# A nanobody against ClpS, mutation by mutation

Target, Clp protease ClpS from Bacteroidota: MGRNVTRQNPDSHHLADCQNGEERFLILHNDNVNTFDHVIDSLIEICDHDPVQAEQCAFITHHNGKCDVRKGDLETLKPQRDALLNRGLQVTID

Starting nanobody: QLQLVESGGGLVQPGGSLRLSCEASGFAVSSSYMGWYRQAPGKQRELVAYILVGGATGYADSVKGRFTISRDNAKNTVYLQMNSLRPEDTAIYYCAKYGIRISGRGPDYWGKGTPVTVSS

Predicted starting complex, target first:
Amino acid sequence: MGRNVTRQNPDSHHLADCQNGEERFLILHNDNVNTFDHVIDSLIEICDHDPVQAEQCAFITHHNGKCDVRKGDLETLKPQRDALLNRGLQVTID
Amino acid sequence: QLQLVESGGGLVQPGGSLRLSCEASGFAVSSSYMGWYRQAPGKQRELVAYILVGGATGYADSVKGRFTISRDNAKNTVYLQMNSLRPEDTAIYYCAKYGIRISGRGPDYWGKGTPVTVSS
């Protein structure tokens, strides 16, 4: 299950503590270019999703405009964000 | 040449059941994300249920446990089984097909709809 919700509480504003165990979320955003298949393949390959999870995340992104695709600390999430950005996806860390 | 033809709507008493069908042509339902939407008078069209290529399904909270989406790939048809119907389920029900791009919000193509009325 990882994180149980698509969006966690926005209470993490620790400049000195960004990496110290604070739970952050990798967020996929909708875009005007990519196909469902490209998004799904990217989530499987980079975020270690199984195919069902990746499909549902892509669908949620389509309908809601965004979807949490991983959680972790900043050091864990940054390489994944950079890899997804390199594939042309729109991603942020909250 | 894409077509979505809904059928199975009608009048039903509260607590009753209906099965809606959506026969597709011009594409394979097995390769598309498909959904059922509904629009009650004076309200916005809302997603009721969806079925993804891999077979995962999802439902609006208001219909969970009562409605089931399914598909028959050999008949190129998507179904909505509606049980324990309530007056608030009264709406025009639309079958819908999503496009291949993640862009936008919602389906690219719609059927013409089938009316469902739940009334005593």
């Amino acid at each position: 299950m990882g994180r149980n919700v698509t969006r966690q509480n926005p209470d993490s504003h620790h400049l000195a503590d960004c990496q110290n165990g604070e739970e952050r979320f990798l967020i996929l955003h909708n875009d005007n270019v990519n196909t469902f298949d490209h998004v799904i393949d990217s989530l499987i390959e980079i975020c270690d999703h199984d195919p069902v999870q990746a499909e549902q995340c892509a669908f949620i992104t389509h309908h809601n405009g965004k979807c949490d695709v991983r959680k972790g600390d900043l050091e864990t999430l940054k390489p994944q964000r950079d890899a997804l950005l390199n594939r042309g996806l729109q991603v942020t860390i909250d | 040449q894409l077509q979505l033809v809904e059928s199975g709507g009608g009048l039903v008493q509260p607590g009753g059941s209906l099965r809606l069908s959506c026969e597709a042509s011009g594409f394979a339902v097995s390769s598309s994300y498909m959904g059922w939407y509904r629009q009650a008078p004076g309200k916005q069209r809302e997603l009721v249920a969806y079925i993804l290529v891999g077979g995962a399904t999802g439902y609006a909270d208001s219909v969970k446990g009562r409605f089931t989406i399914s598909r028959d790939n050999a008949k190129n048809t998507v179904y909505l089984q509606m049980n324990s119907l309530r007056p608030e389920d009264t709406a025009i029900y639309y079958c819908a097909k999503y496009g291949i791009r993640i862009s936008g919000r919602g389906p690219d193509y719609w059927g013409k709809g089938t009316p469902v009325t739940v009334s005593s």

The site on ClpS combined a loop around Asn30 to Thr35, the helical residues Phe36 and Val39, and a helix face running from Pro51 to His63. The nanobody's CDR3 lay along the loop and reached His62, while CDR1, CDR2 and part of the framework met the helix face.

Every structure and outcome here was computed, and nothing about binding was measured. Numbering is sequential along each chain and follows no antibody scheme.

## Round 1: Y98V

Tyr98 in CDR3 rested against target Phe59, His62 and His63 and hydrogen-bonded to His63. With valine there, the design ranked worse than the start and could not be placed reliably on ClpS. Valine was probably too short to cover the surface that the aromatic ring had spanned.

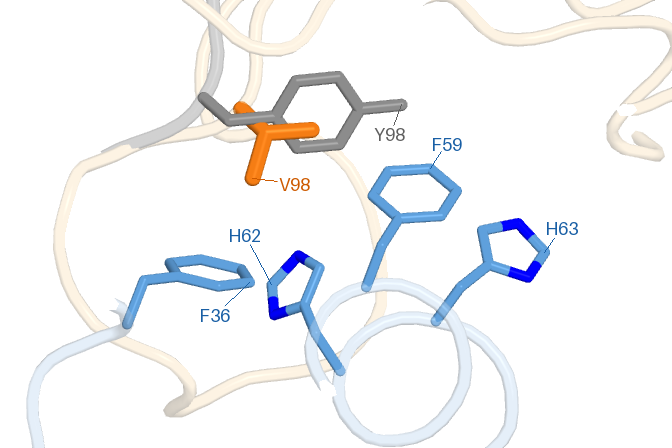
Y98V beside target Phe36, Phe59, His62 and His63, with the old side chain gray, the new one orange and target residues blue. The close-ups each come from a single predicted structure, whose polar contacts are dashed; a bond that most other predictions lack is treated as absent in the text.

## Round 2: V53T

Val53 in CDR2 only grazed target Glu55. Threonine ranked about the same, so the start remained the running best. Both Thr53 and binder Tyr33 gained hydrogen bonds to Glu55, which may have done little more than replace bonds to water.

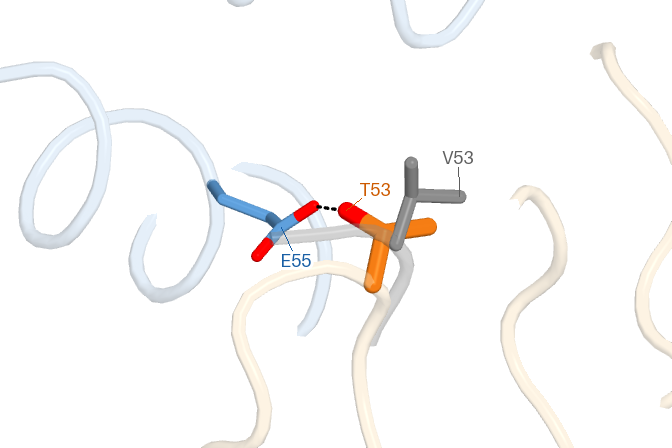
V53T beside target Glu55.

## Round 3: S103G

Ser103 in CDR3 touched target Asn32 and made backbone hydrogen bonds to Asp31 and His62. Glycine was predicted to improve binding and was carried forward.

Gly103 kept only the Asp31 bond. Binder Arg101 gained a bond to the backbone of target Val33, and binder Ile102 reached target Phe36, while binder Arg105 left target His63 and Asn64. Removing the side chain may have let CDR3 settle more comfortably along the ClpS loop.

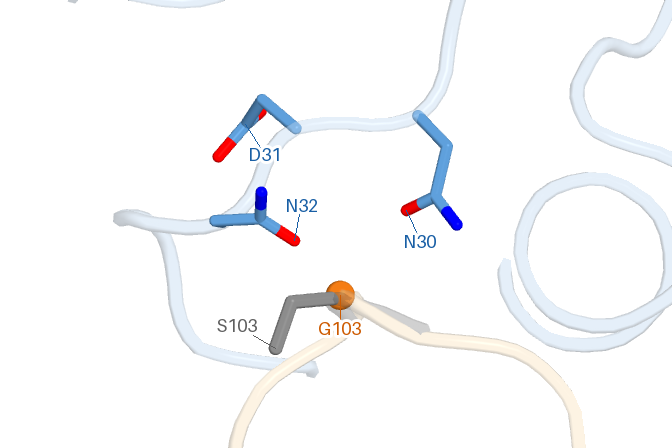
S103G beside target Asn30, Asp31 and Asn32.

## Round 4: Y33I, V53P and I102L

Tyr33 in CDR1 contacted target Phe36, Glu55 and Phe59, and binder Val53 brushed Glu55. Ile102 in CDR3 sat in a pocket among target Asn34, Phe36, Val39, Ala58, Thr61 and His62. Together the mutations ranked better, giving a new running best.

Ile33 kept both phenylalanines, and Pro53 still only brushed Glu55. Leu102 lay against target Asn30, Phe36, Val39 and Ala58, retaining backbone bonds to Asn34 and His62. Framework Leu47 gained target Phe59, while binder Tyr98 lost target His63. A better hydrophobic fit is plausible, but no single mutation could be credited.

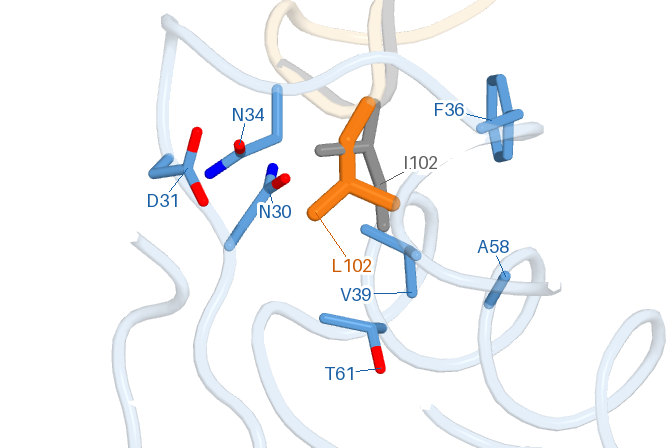
I102L among target Asn30, Asp31, Asn34, Phe36, Val39, Ala58 and Thr61.

## Round 5: Y50I

Tyr50 in CDR2 hydrogen-bonded to target Gln56 and leaned on Phe59. The isoleucine variant ranked far worse. It still touched Phe59 but could not bond to Gln56, and binder Leu47 lost its own Phe59 contact. Tyrosine's ring and hydroxyl probably suited this partly polar patch.

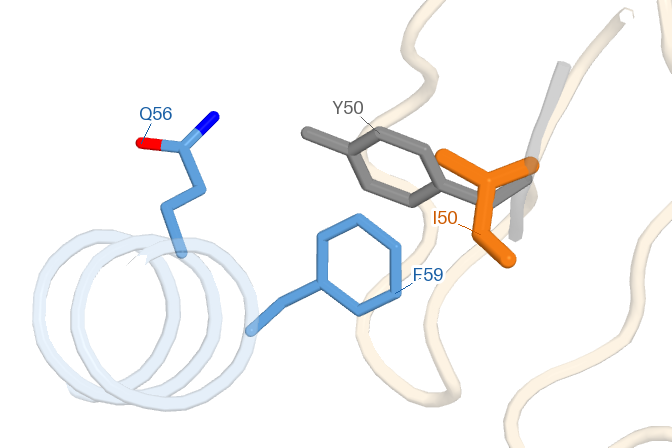
Y50I beside target Gln56 and Phe59.

## Round 6: G104H

The backbone of Gly104 in CDR3 bonded to target Asn32. Histidine was predicted to impair binding. The backbone bond switched to target His62, suggesting that a side chain here pushed the turn into a less favorable shape.

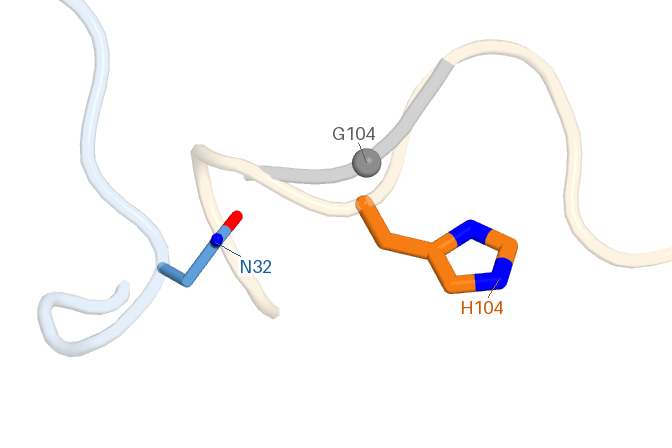
G104H beside target Asn32.

## Round 7: R101I, G103N and G106T

In CDR3, Arg101 bonded to the backbone of target Val33, while Gly103 and Gly106 made backbone bonds to target Asp31 and His62, respectively. This combination ranked far worse, and no dependable binding mode emerged. Replacing two glycines may have distorted the loop, though the three effects could not be separated.

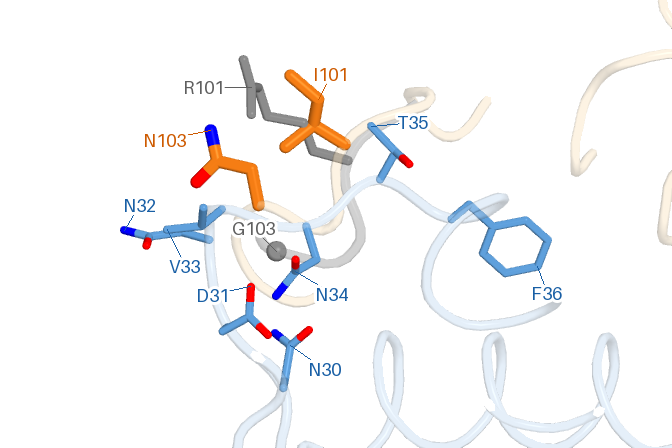
R101I and G103N along target Asn30 to Phe36.

## Round 8: I33D, L102H and G106L

Binder Ile33 covered target Phe36 and Phe59, binder Leu102 filled the pocket, and binder Gly106 bonded to target His62. The three mutations were predicted to impair binding severely, and the nanobody's placement became uncertain. Polar groups facing hydrophobic surfaces were a likely cost, as was bulk at 106, but none was tested alone here.

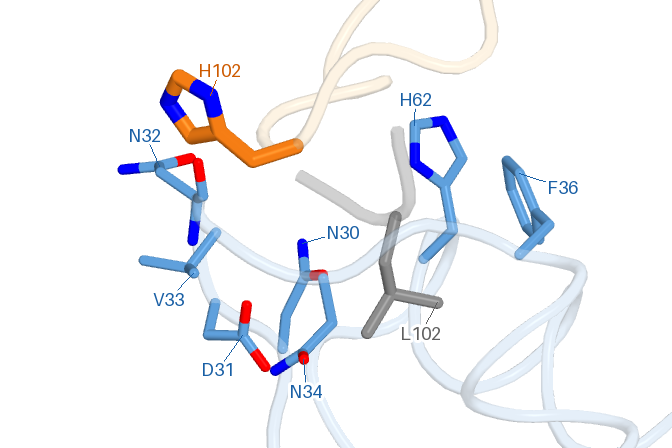
L102H laid onto the earlier design's pose, near target Asn30 to Asn34, Phe36 and His62.

## Round 9: L52R

Leu52 in CDR2 lay across target Glu55, Gln56 and Phe59. Arginine ranked far worse and gave no trustworthy model of the complex. Although Glu55 offered an opposite charge, this position apparently needed a compact nonpolar group against the helix.

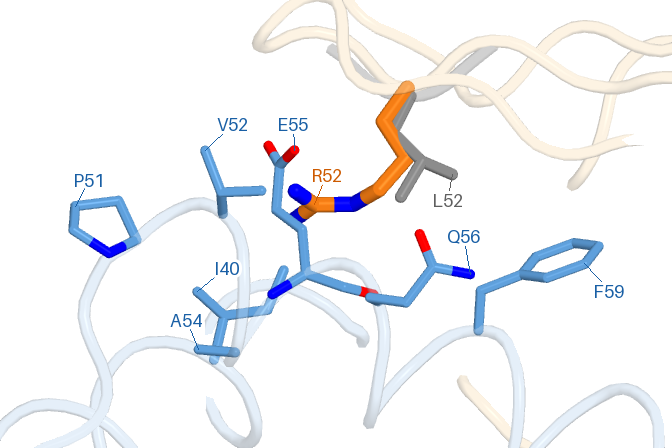
L52R laid onto the earlier design's pose, near target Pro51, Glu55, Gln56 and Phe59.

## Round 10: I100V

Ile100 in CDR3 shared a main-chain hydrogen bond with target Phe36. Valine left the ranking essentially unchanged and was not adopted. The bond survived, although binder Arg101 lost its link to target Val33. A contact made through the backbone probably depended little on one extra carbon.

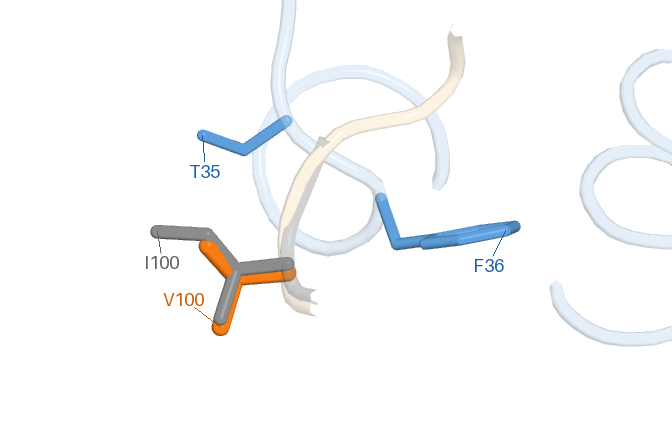
I100V beside target Thr35 and Phe36.

## Round 11: G103L

Binder Gly103 paired with target Asp31, backbone to backbone. With leucine, the design ranked far worse than the running best, and its position on ClpS was unresolved. The turn probably lacked room for a large side chain or required a conformation that glycine adopts most easily.

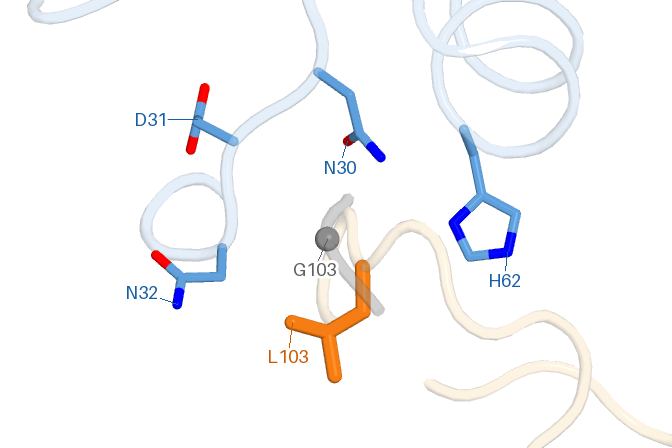
G103L beside target Asn30, Asp31, Asn32 and His62.

## Round 12: G106D

Binder Gly106 made a backbone hydrogen bond to target His62. Aspartate ranked worse. It lost that bond and only skimmed His62, perhaps because accommodating a charged side chain shifted the backbone away.

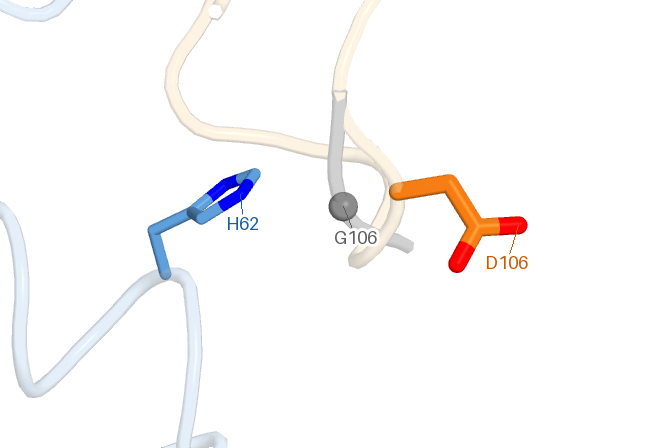
G106D beside target His62.

## Round 13: L102T

Binder Leu102 nestled against target Asn30, Phe36, Val39 and Ala58. Threonine was predicted to impair binding greatly, and the complex could not be modelled with confidence. Being shorter and more polar, it probably filled this largely hydrophobic pocket poorly.

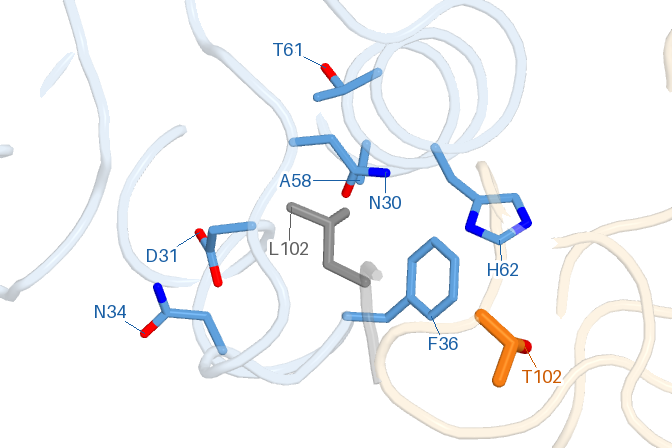
L102T laid onto the earlier design's pose, near target Asn30, Asn34, Phe36, Ala58 and His62.

## Round 14: G54L

Gly54 in CDR2 met target Glu55 through a backbone hydrogen bond. Leucine ranked better and joined the running best.

Leu54 kept that bond and added packing against target Pro51 and Glu55. Binder Gly55 and Ala56 also gained backbone bonds to Glu55, with Ala56 now resting against it. The leucine probably extended the interface toward the start of the helix and helped arrange CDR2 around the glutamate.

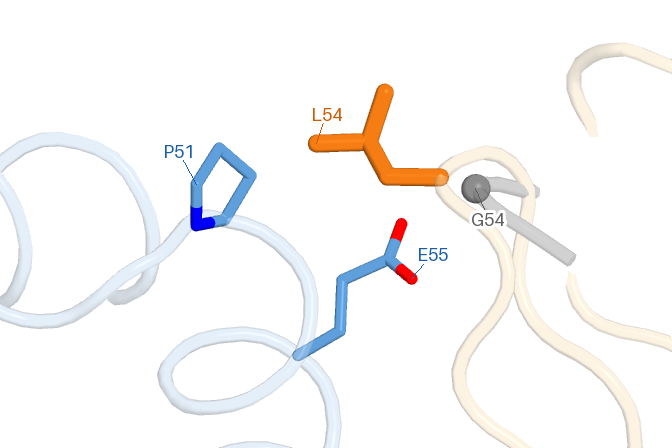
G54L beside target Pro51 and Glu55.

## Round 15: L54I, L102F and G104I

Binder Leu54 contacted target Pro51 and Glu55, binder Leu102 occupied the pocket, and binder Gly104 now only lightly touched target Asn32 and His62. The variant ranked far worse, with no reliable placement. All three replacements were hydrophobic, so size or shape may have been the problem, but this round could not apportion the loss.

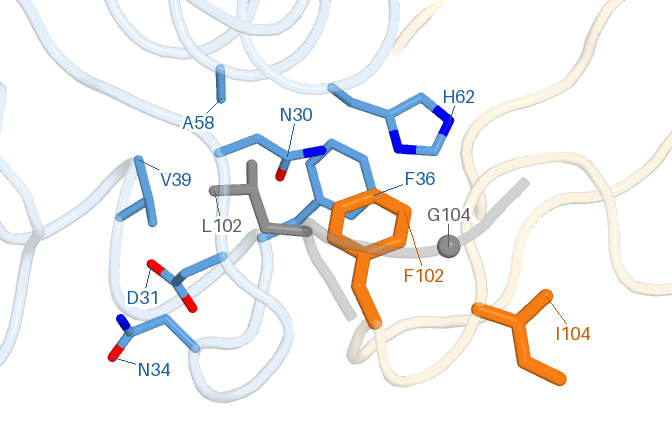
L102F and G104I laid onto the earlier design's pose, near target Asn30, Phe36, Val39, Ala58 and His62.

## Round 16: G103T

Binder Gly103 still held its main-chain bond to target Asp31. Threonine was predicted to impair binding sharply and left the binding mode uncertain. As with serine and leucine, a side chain seemed to hinder this turn, and threonine's branching may explain why it cost more than serine.

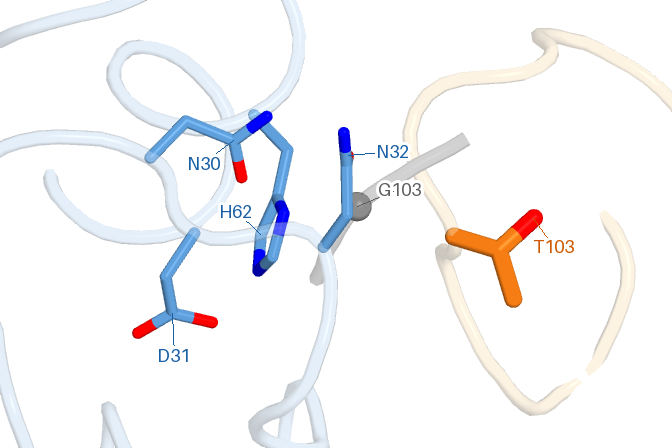
G103T beside target Asn30, Asp31, Asn32 and His62.

## Round 17: L102R

Besides filling the pocket, binder Leu102 made backbone bonds to target Asn34 and His62. The arginine variant ranked far worse. Arg102 lay outside the pocket, just grazing target Glu55. Binder Gly55 and Ala56 lost their Glu55 bonds, and packing against target Gln56 passed from binder Tyr50 to Leu52. The cost of burying a long, charged side chain probably displaced the nanobody.

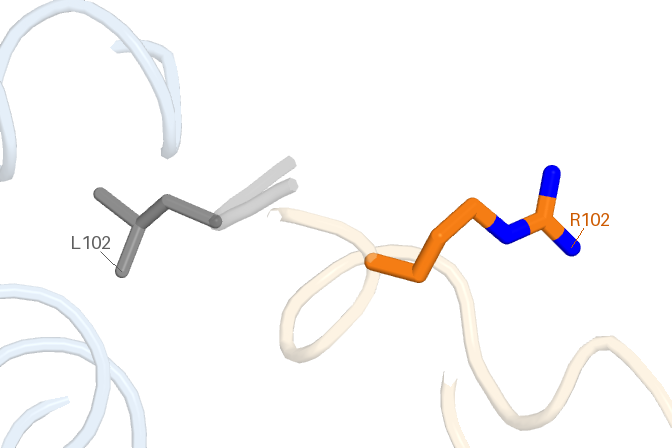
L102R with the old binder laid onto the new pose and no target residue close enough to draw.

## Round 18: L54I

Binder Leu54 rested on target Pro51 and Glu55. Its isomer isoleucine, this time introduced alone, ranked far worse.

Ile54 kept those contacts and added target Val52, while binder Leu52 and Pro53 gained packing against target Gln56 and Glu55, respectively. However, binder Tyr50 lost its hold on Gln56, and binder Gly55 lost its bond to Glu55. Branching next to the backbone may have reshaped CDR2 at a cost that the added packing did not repay.

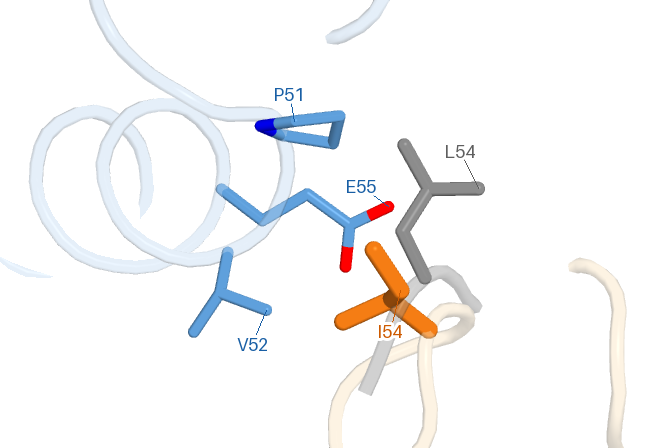
L54I beside target Pro51, Val52 and Glu55.

## Round 19: Y50T

Binder Tyr50 lay against target Gln56 and Phe59 and hydrogen-bonded to Gln56. Threonine ranked worse, so tyrosine stayed. Thr50 retained only Phe59, its hydroxyl probably unable to reach Gln56. Binder Tyr98 regained target His63, but binder Leu47 lost it, and binder Ala56 lost its packing against target Glu55. The contacts did not explain why threonine cost less than isoleucine had.

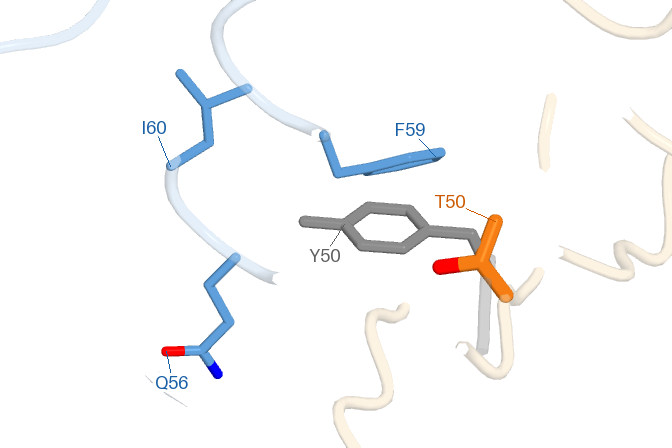
Y50T beside target Gln56, Phe59 and Ile60.

## Y33I, V53P, G54L, I102L and S103G together

The overall best design came from round 14 and carried these five mutations. It ranked far better than the start, and its interface was predicted with confidence.

Final nanobody: QLQLVESGGGLVQPGGSLRLSCEASGFAVSSSIMGWYRQAPGKQRELVAYILPLGATGYADSVKGRFTISRDNAKNTVYLQMNSLRPEDTAIYYCAKYGIRLGGRGPDYWGKGTPVTVSS

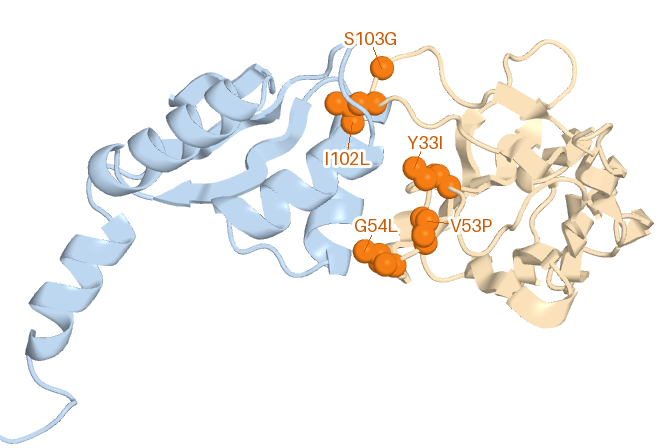
The whole final complex, with the target pale blue, the binder pale orange and side chains that differ from the start as orange spheres.

## What ClpS wants from a binder

In CDR3, the predictions favored leucine at 102, in the pocket lined by target Phe36, Val39 and Ala58, although its advantage over isoleucine was never isolated. Backbone bonds to target Asp31, Asn34, Phe36 and His62 held the surrounding loop. Glycine was preferred at binder positions 103, 104 and 106, whereas 100 accepted isoleucine or valine.

Along the helix, they favored aromatic and aliphatic cover for target Phe59, supplied by binder Ile33, Leu47, Tyr50, Leu52 and Tyr98, with Tyr50 also bonding to target Gln56. Binder Leu54 reached target Pro51, and the backbone of binder residues 54 to 56 engaged target Glu55.

The predictions argued against arginine at binder 52 or 102, threonine at 102, smaller replacements for Tyr50 or Tyr98, and side chains in place of those three CDR3 glycines. Shape mattered alongside hydrophobicity: at 54, isoleucine ranked far below leucine.